Biochemist: The target is ketohydroxyglutarate aldolase from Actinopolyspora: MSDRIVVTLDDEGAADIASVSEELRRTGMHVDQVLEELGVITGSLGQADFAGLRGIRGIASVDTEETFGIP

The starting binder is a nanobody: EVQLVESGGGLVQPGGSLRLSCAASGFTGRILIRAWFRQAPGKEREFVAESRPGRTPRYGASVVGRFTMSRDDSKNTVYLQMNSLRAEDTAVYYCAALIRGRNGANSLYWGQGTLVTVSS

How does it sit?

Structural biologist: Numbering each chain sequentially, binder I33, A35, F37 and E50 gather around target L38, whose backbone accepts a hydrogen bond from binder R52. Framework residues F47 and W110 rest against target E37 and L35, respectively. In CDR3, L98 and N106 meet target T8, A105 touches target D63, and N106 also makes hydrogen bonds. All the structures and binding outcomes here are computed predictions, not measurements.

Biochemist: The first mutant is A35V, changing an alanine that touches target L38. What happens?

Structural biologist: Predicted affinity is far lower, and no reliable pose emerges. Valine's branched side chain probably crowds the leucine.

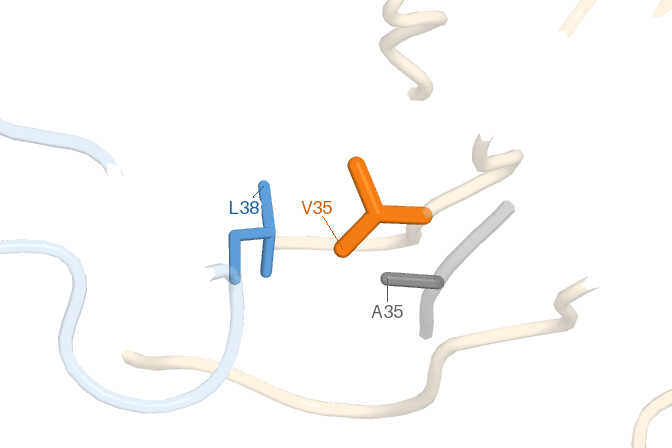
A35V beside target L38, with the old side chain gray, the new one orange and the target blue. These views use one predicted model apiece and draw its polar contacts as dashes; the description keeps to bonds found in a majority of the models.

Biochemist: Besides touching target T8, binder N106 hydrogen-bonds to target S61 and, through its backbone, to D63. What about N106W?

Structural biologist: That substitution is expected to hurt badly. The binder's placement becomes uncertain, perhaps because an indole cannot fit where the small amide bonds.

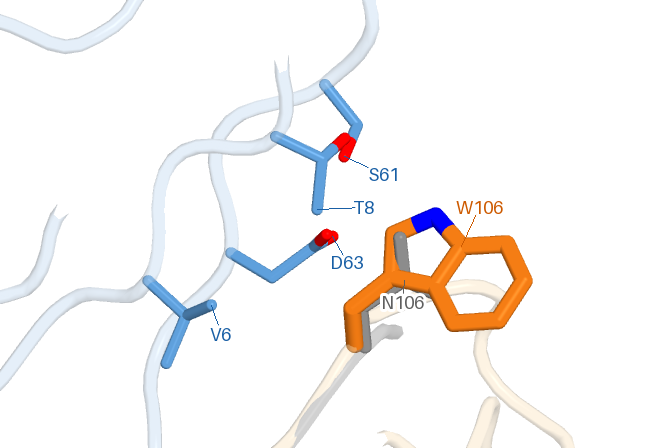
N106W overlaid on the earlier pose, with target T8, S61 and D63.

Biochemist: And L108F? This CDR3 leucine only grazes target V6, Q33, L35, T42 and E65.

Structural biologist: The modelled interaction gets stronger, making this mutant the baseline for what follows. The ring lies against target V6, L35, L38, V40 and T42, apparently filling a largely hydrophobic patch that leucine hardly reaches.

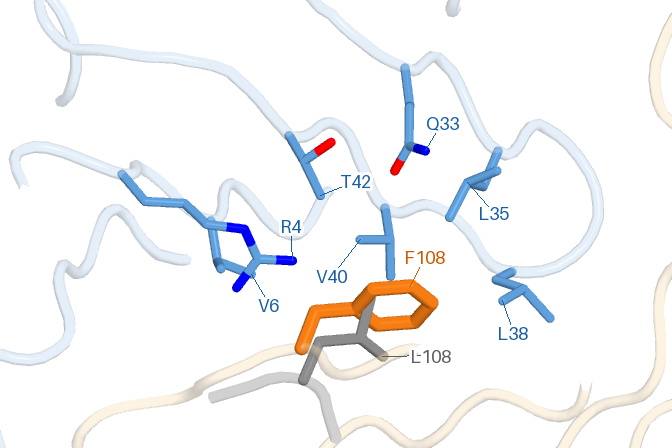
L108F among target V6, L35, L38, V40 and T42.

Biochemist: Next door, binder S107 brushes target V6 and E65. What does S107L do?

Structural biologist: Predicted affinity increases, and L107 joins the baseline. It settles against target D63, T64 and E65, while binder L98 gains contact with target V40. Even polar residues have carbon-bearing surfaces, which leucine probably covers better than serine.

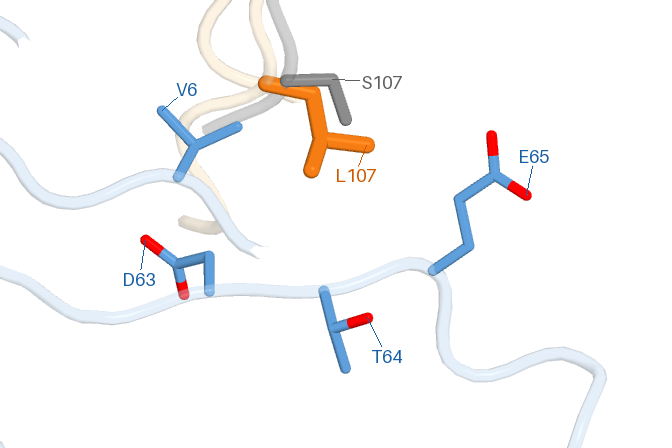
S107L with target V6, D63, T64 and E65.

Biochemist: Suppose that leucine, lying along target D63 to E65, becomes asparagine, L107N?

Structural biologist: Predicted affinity decreases, so leucine stays. Asparagine only skims target V6 and E65. The two side chains are similar in size, which suggests that nonpolar character matters here.

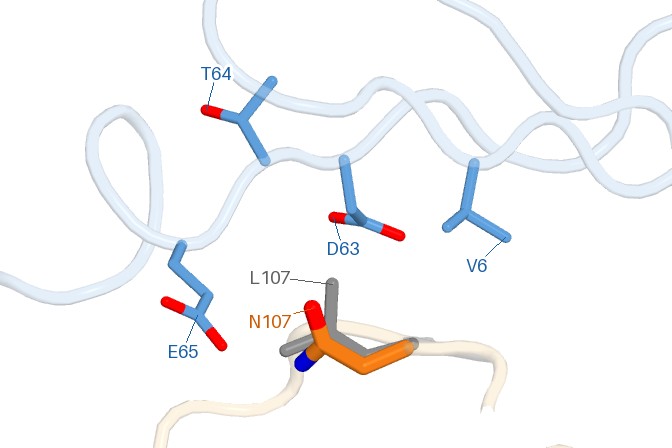
L107N near target V6, D63, T64 and E65.

Biochemist: Back at the binder alanine against target L38, how does A35N fare?

Structural biologist: It is predicted to destabilize the complex greatly, leaving no dependable pose. A larger, polar group is probably hard to bury against that leucine.

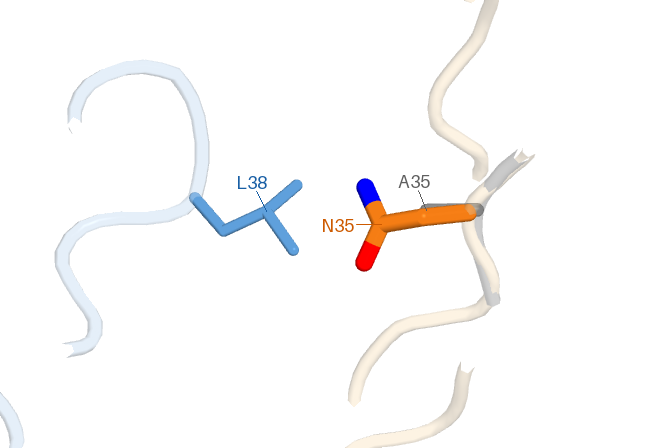
A35N overlaid on the earlier pose, beside target L38.

Biochemist: What if L107Y replaces the leucine on target D63, T64 and E65?

Structural biologist: The modelled interaction gets much weaker. Tyrosine contacts target E65 and E66 and hydrogen-bonds to the latter, and binder N106 gains contact with target T8. These gains apparently cannot make up for leaving target D63 and T64, where the long, rigid ring may fit poorly.

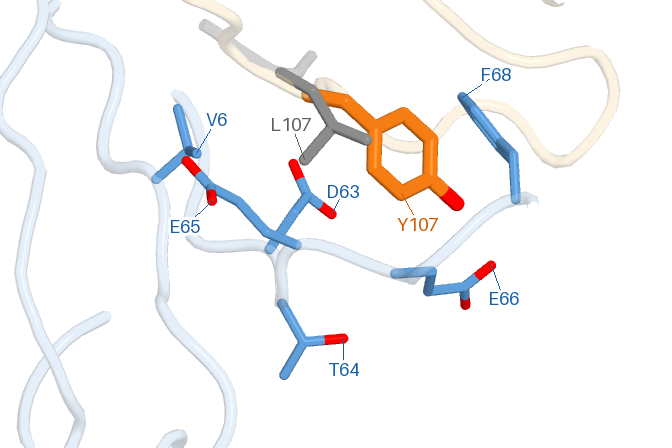
L107Y with target D63, T64, E65 and E66.

Biochemist: And N106F, at the asparagine bonded to target S61 and D63?

Structural biologist: Predicted affinity decreases sharply, and the binder cannot be placed with confidence. A phenyl ring adds bulk and cannot reproduce the side-chain hydrogen bond, and either could be responsible.

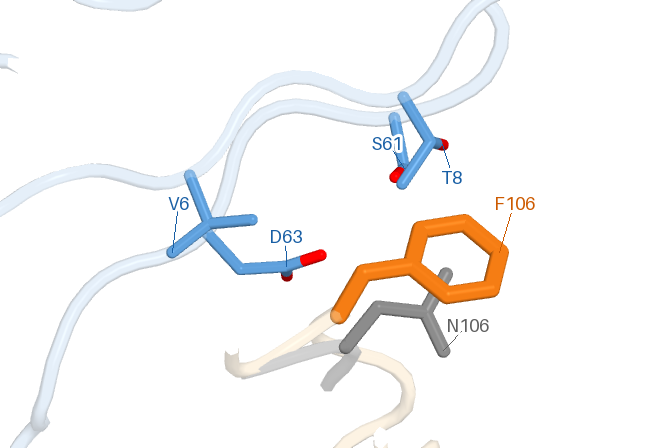
N106F overlaid on the earlier pose, with target T8, S61 and D63.

Biochemist: One mutant combines R58I and F108Y. In CDR2, R58 hydrogen-bonds to the backbone of target E37, while binder F108 covers the hydrophobic patch. What is the result?

Structural biologist: Together they are expected to hurt severely, with no trustworthy pose to inspect. Isoleucine cannot make arginine's bond, and tyrosine may push a hydroxyl into nonpolar surroundings, but the blame cannot be assigned to either alone.

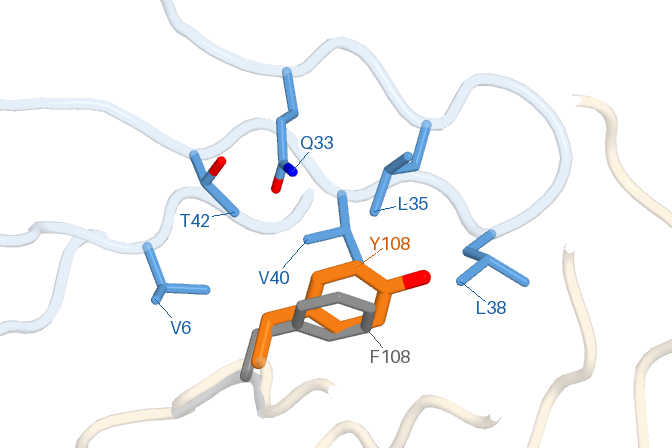
F108Y overlaid on the earlier pose, among target V6, L35, L38, V40 and T42.

Biochemist: How about N106Y, where asparagine makes those bonds to target S61 and D63?

Structural biologist: Predicted affinity is much lower, and the pose is again unresolved. Tyrosine fares poorly despite its hydroxyl, so aromatic bulk looks like the problem it shares with phenylalanine and tryptophan.

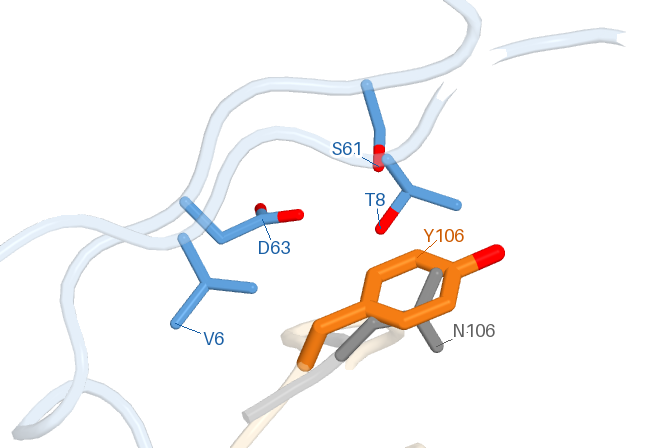
N106Y near target V6, T8, S61 and D63.

Biochemist: What about L107G with F108L? That changes both the leucine along target D63 to E65 and the ring on the hydrophobic patch.

Structural biologist: The modelled interaction gets weaker. Glycine makes only glancing contact with target V6 and F68, and L108 retains just target L35. Target T8 gains a hydrogen bond with binder N106 but loses its contact with binder L98. Reduced packing is the likely cause, although the two substitutions are not separated here.

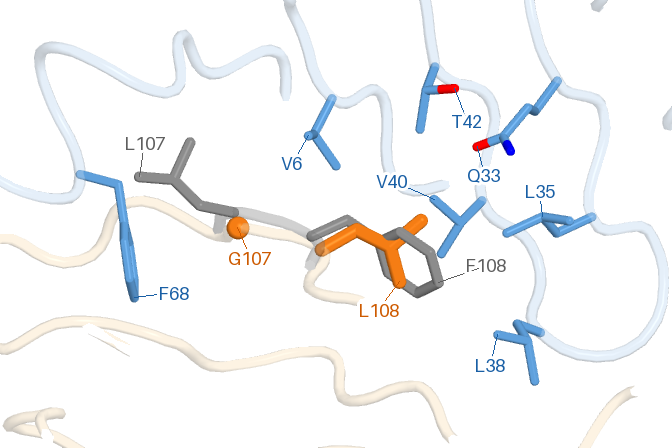
L107G and F108L with target V6, L35, L38, V40, T42 and F68.

Biochemist: And I33T with L107M? In CDR1, I33 leans on target L38, and binder L107 still lies along target D63 to E65.

Structural biologist: Predicted affinity is about the same, so the baseline stands. Threonine scarcely reaches target L38, whereas methionine spreads over target R4, V6, T64, E65 and F68. Binder I99 and Y109 also pick up target F68, and the backbone of binder F108 bonds to target R4. Gains may offset a loss, or both substitutions may matter little.

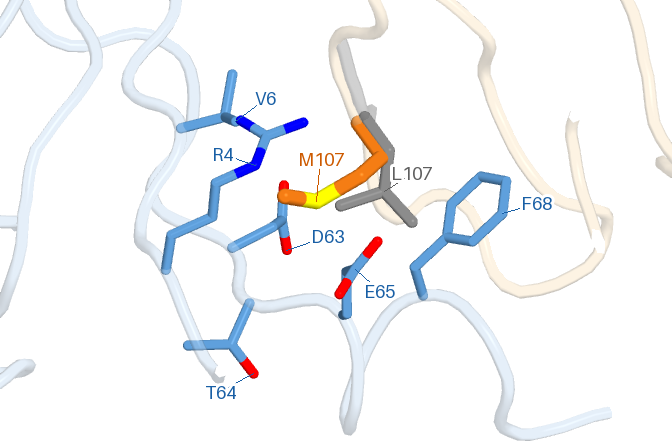
L107M with target R4, V6, T64, E65 and F68.

Biochemist: In CDR3, G101 has no lasting target contact, and A105 touches target D63. What do G101F and A105K do together?

Structural biologist: The pair is predicted to stabilize the complex, and both enter the baseline. Lysine keeps the contact with target D63 and adds a hydrogen bond to the backbone of target T64. Its positive charge may also suit this acidic stretch. F101 finds no consistent partner, but it could influence the loop's shape, so lysine cannot take sole credit.

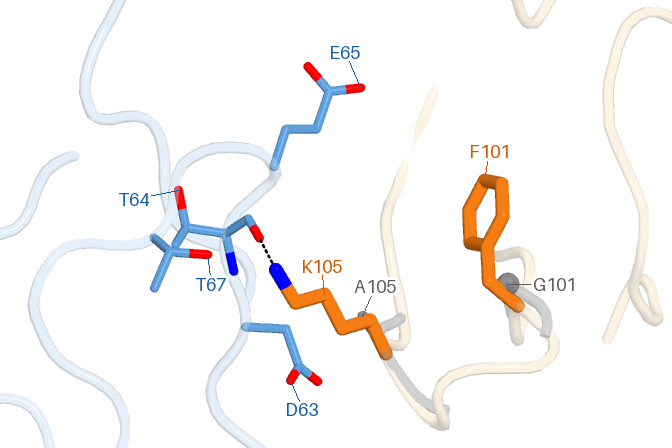
G101F and A105K with target D63, T64, E65 and T67.

Biochemist: What does A35F do in place of the alanine touching target L38?

Structural biologist: Predicted affinity drops steeply, and no convincing pose appears. Taken with valine and asparagine, this suggests there is room for little more than a methyl group, whatever the polarity.

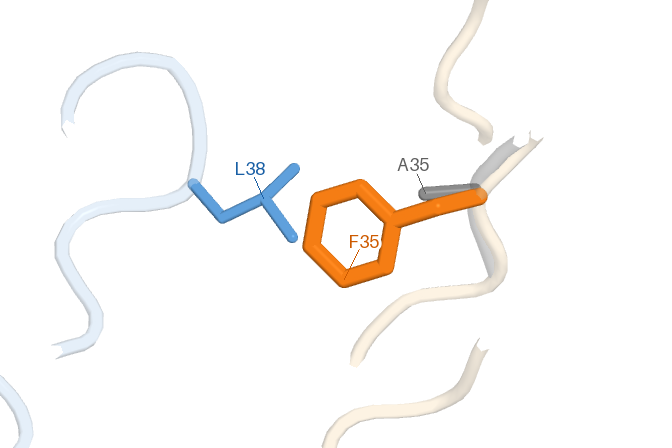
A35F overlaid on the earlier pose, beside target L38.

Biochemist: Binder F108 spans target V6, L35, L38, V40 and T42. How does F108V compare?

Structural biologist: It is predicted to destabilize the complex substantially. Valine only brushes target V6, L35, V40 and E65, and the binder shifts. Binder A35 and E50 come off target L38, and binder F37 comes off target L35. The ring therefore seems to help seat the neighbouring interface too.

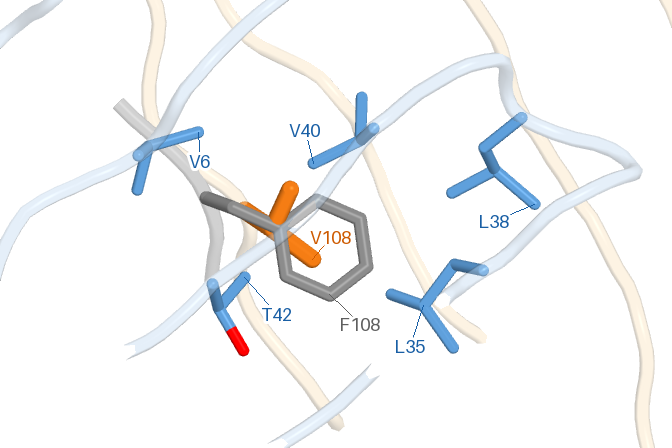
F108V among target V6, L35, L38, V40 and T42.

Biochemist: And Y109K, at the CDR3 tyrosine that hydrogen-bonds to target E65?

Structural biologist: That is expected to hurt a great deal. Lysine makes no stable target contact, and binder L107 loses its hold on target D63 and T64. Opposite charge alone is apparently insufficient, and tyrosine may both place the hydrogen bond and brace the loop.

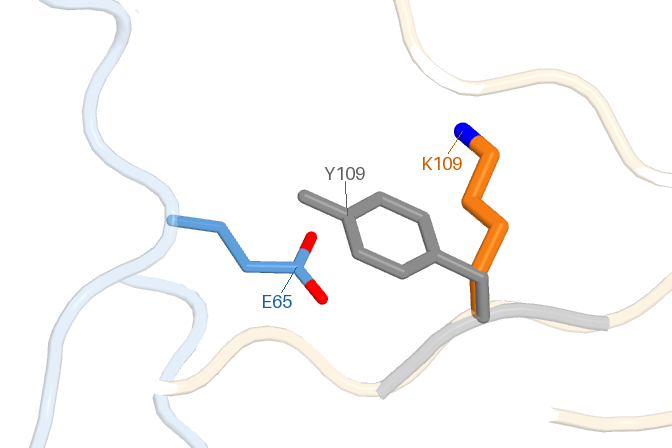
Y109K beside target E65.

Biochemist: Which design comes out best overall?

Structural biologist: The one carrying G101F, A105K, S107L and L108F. Its predicted affinity is far higher than the starting design's, and its interface is confidently modelled. Its sequence is: EVQLVESGGGLVQPGGSLRLSCAASGFTGRILIRAWFRQAPGKEREFVAESRPGRTPRYGASVVGRFTMSRDDSKNTVYLQMNSLRAEDTAVYYCAALIRFRNGKNLFYWGQGTLVTVSS

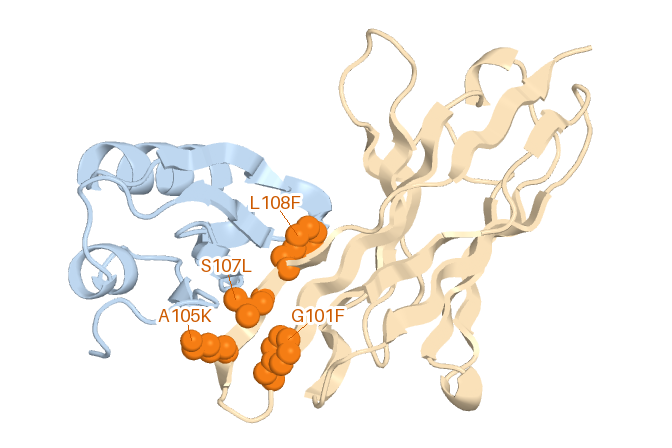
The final complex, with the target pale blue, the binder pale orange and side chains that differ from the start as orange spheres.

Biochemist: So what does this target want from a binder?

Structural biologist: The predictions favor a close fit around target L38 and its hydrophobic neighbours. That means phenylalanine at binder position 108 and a small alanine at 35, surrounded by the retained contacts of binder I33, F37, E50, R52 and W110.

Along target S61 to E65, they favor a CDR3 with a compact, hydrogen-bonding asparagine at 106, an aliphatic leucine at 107 and tyrosine at 109. Methionine may also serve at 107, though it appears only alongside I33T. Likewise, lysine at 105 is favored only as part of a pair with phenylalanine at 101.

They argue against enlarging binder position 35, aromatics at 106, asparagine or tyrosine at 107, smaller side chains at 108, lysine at 109, and R58I combined with F108Y.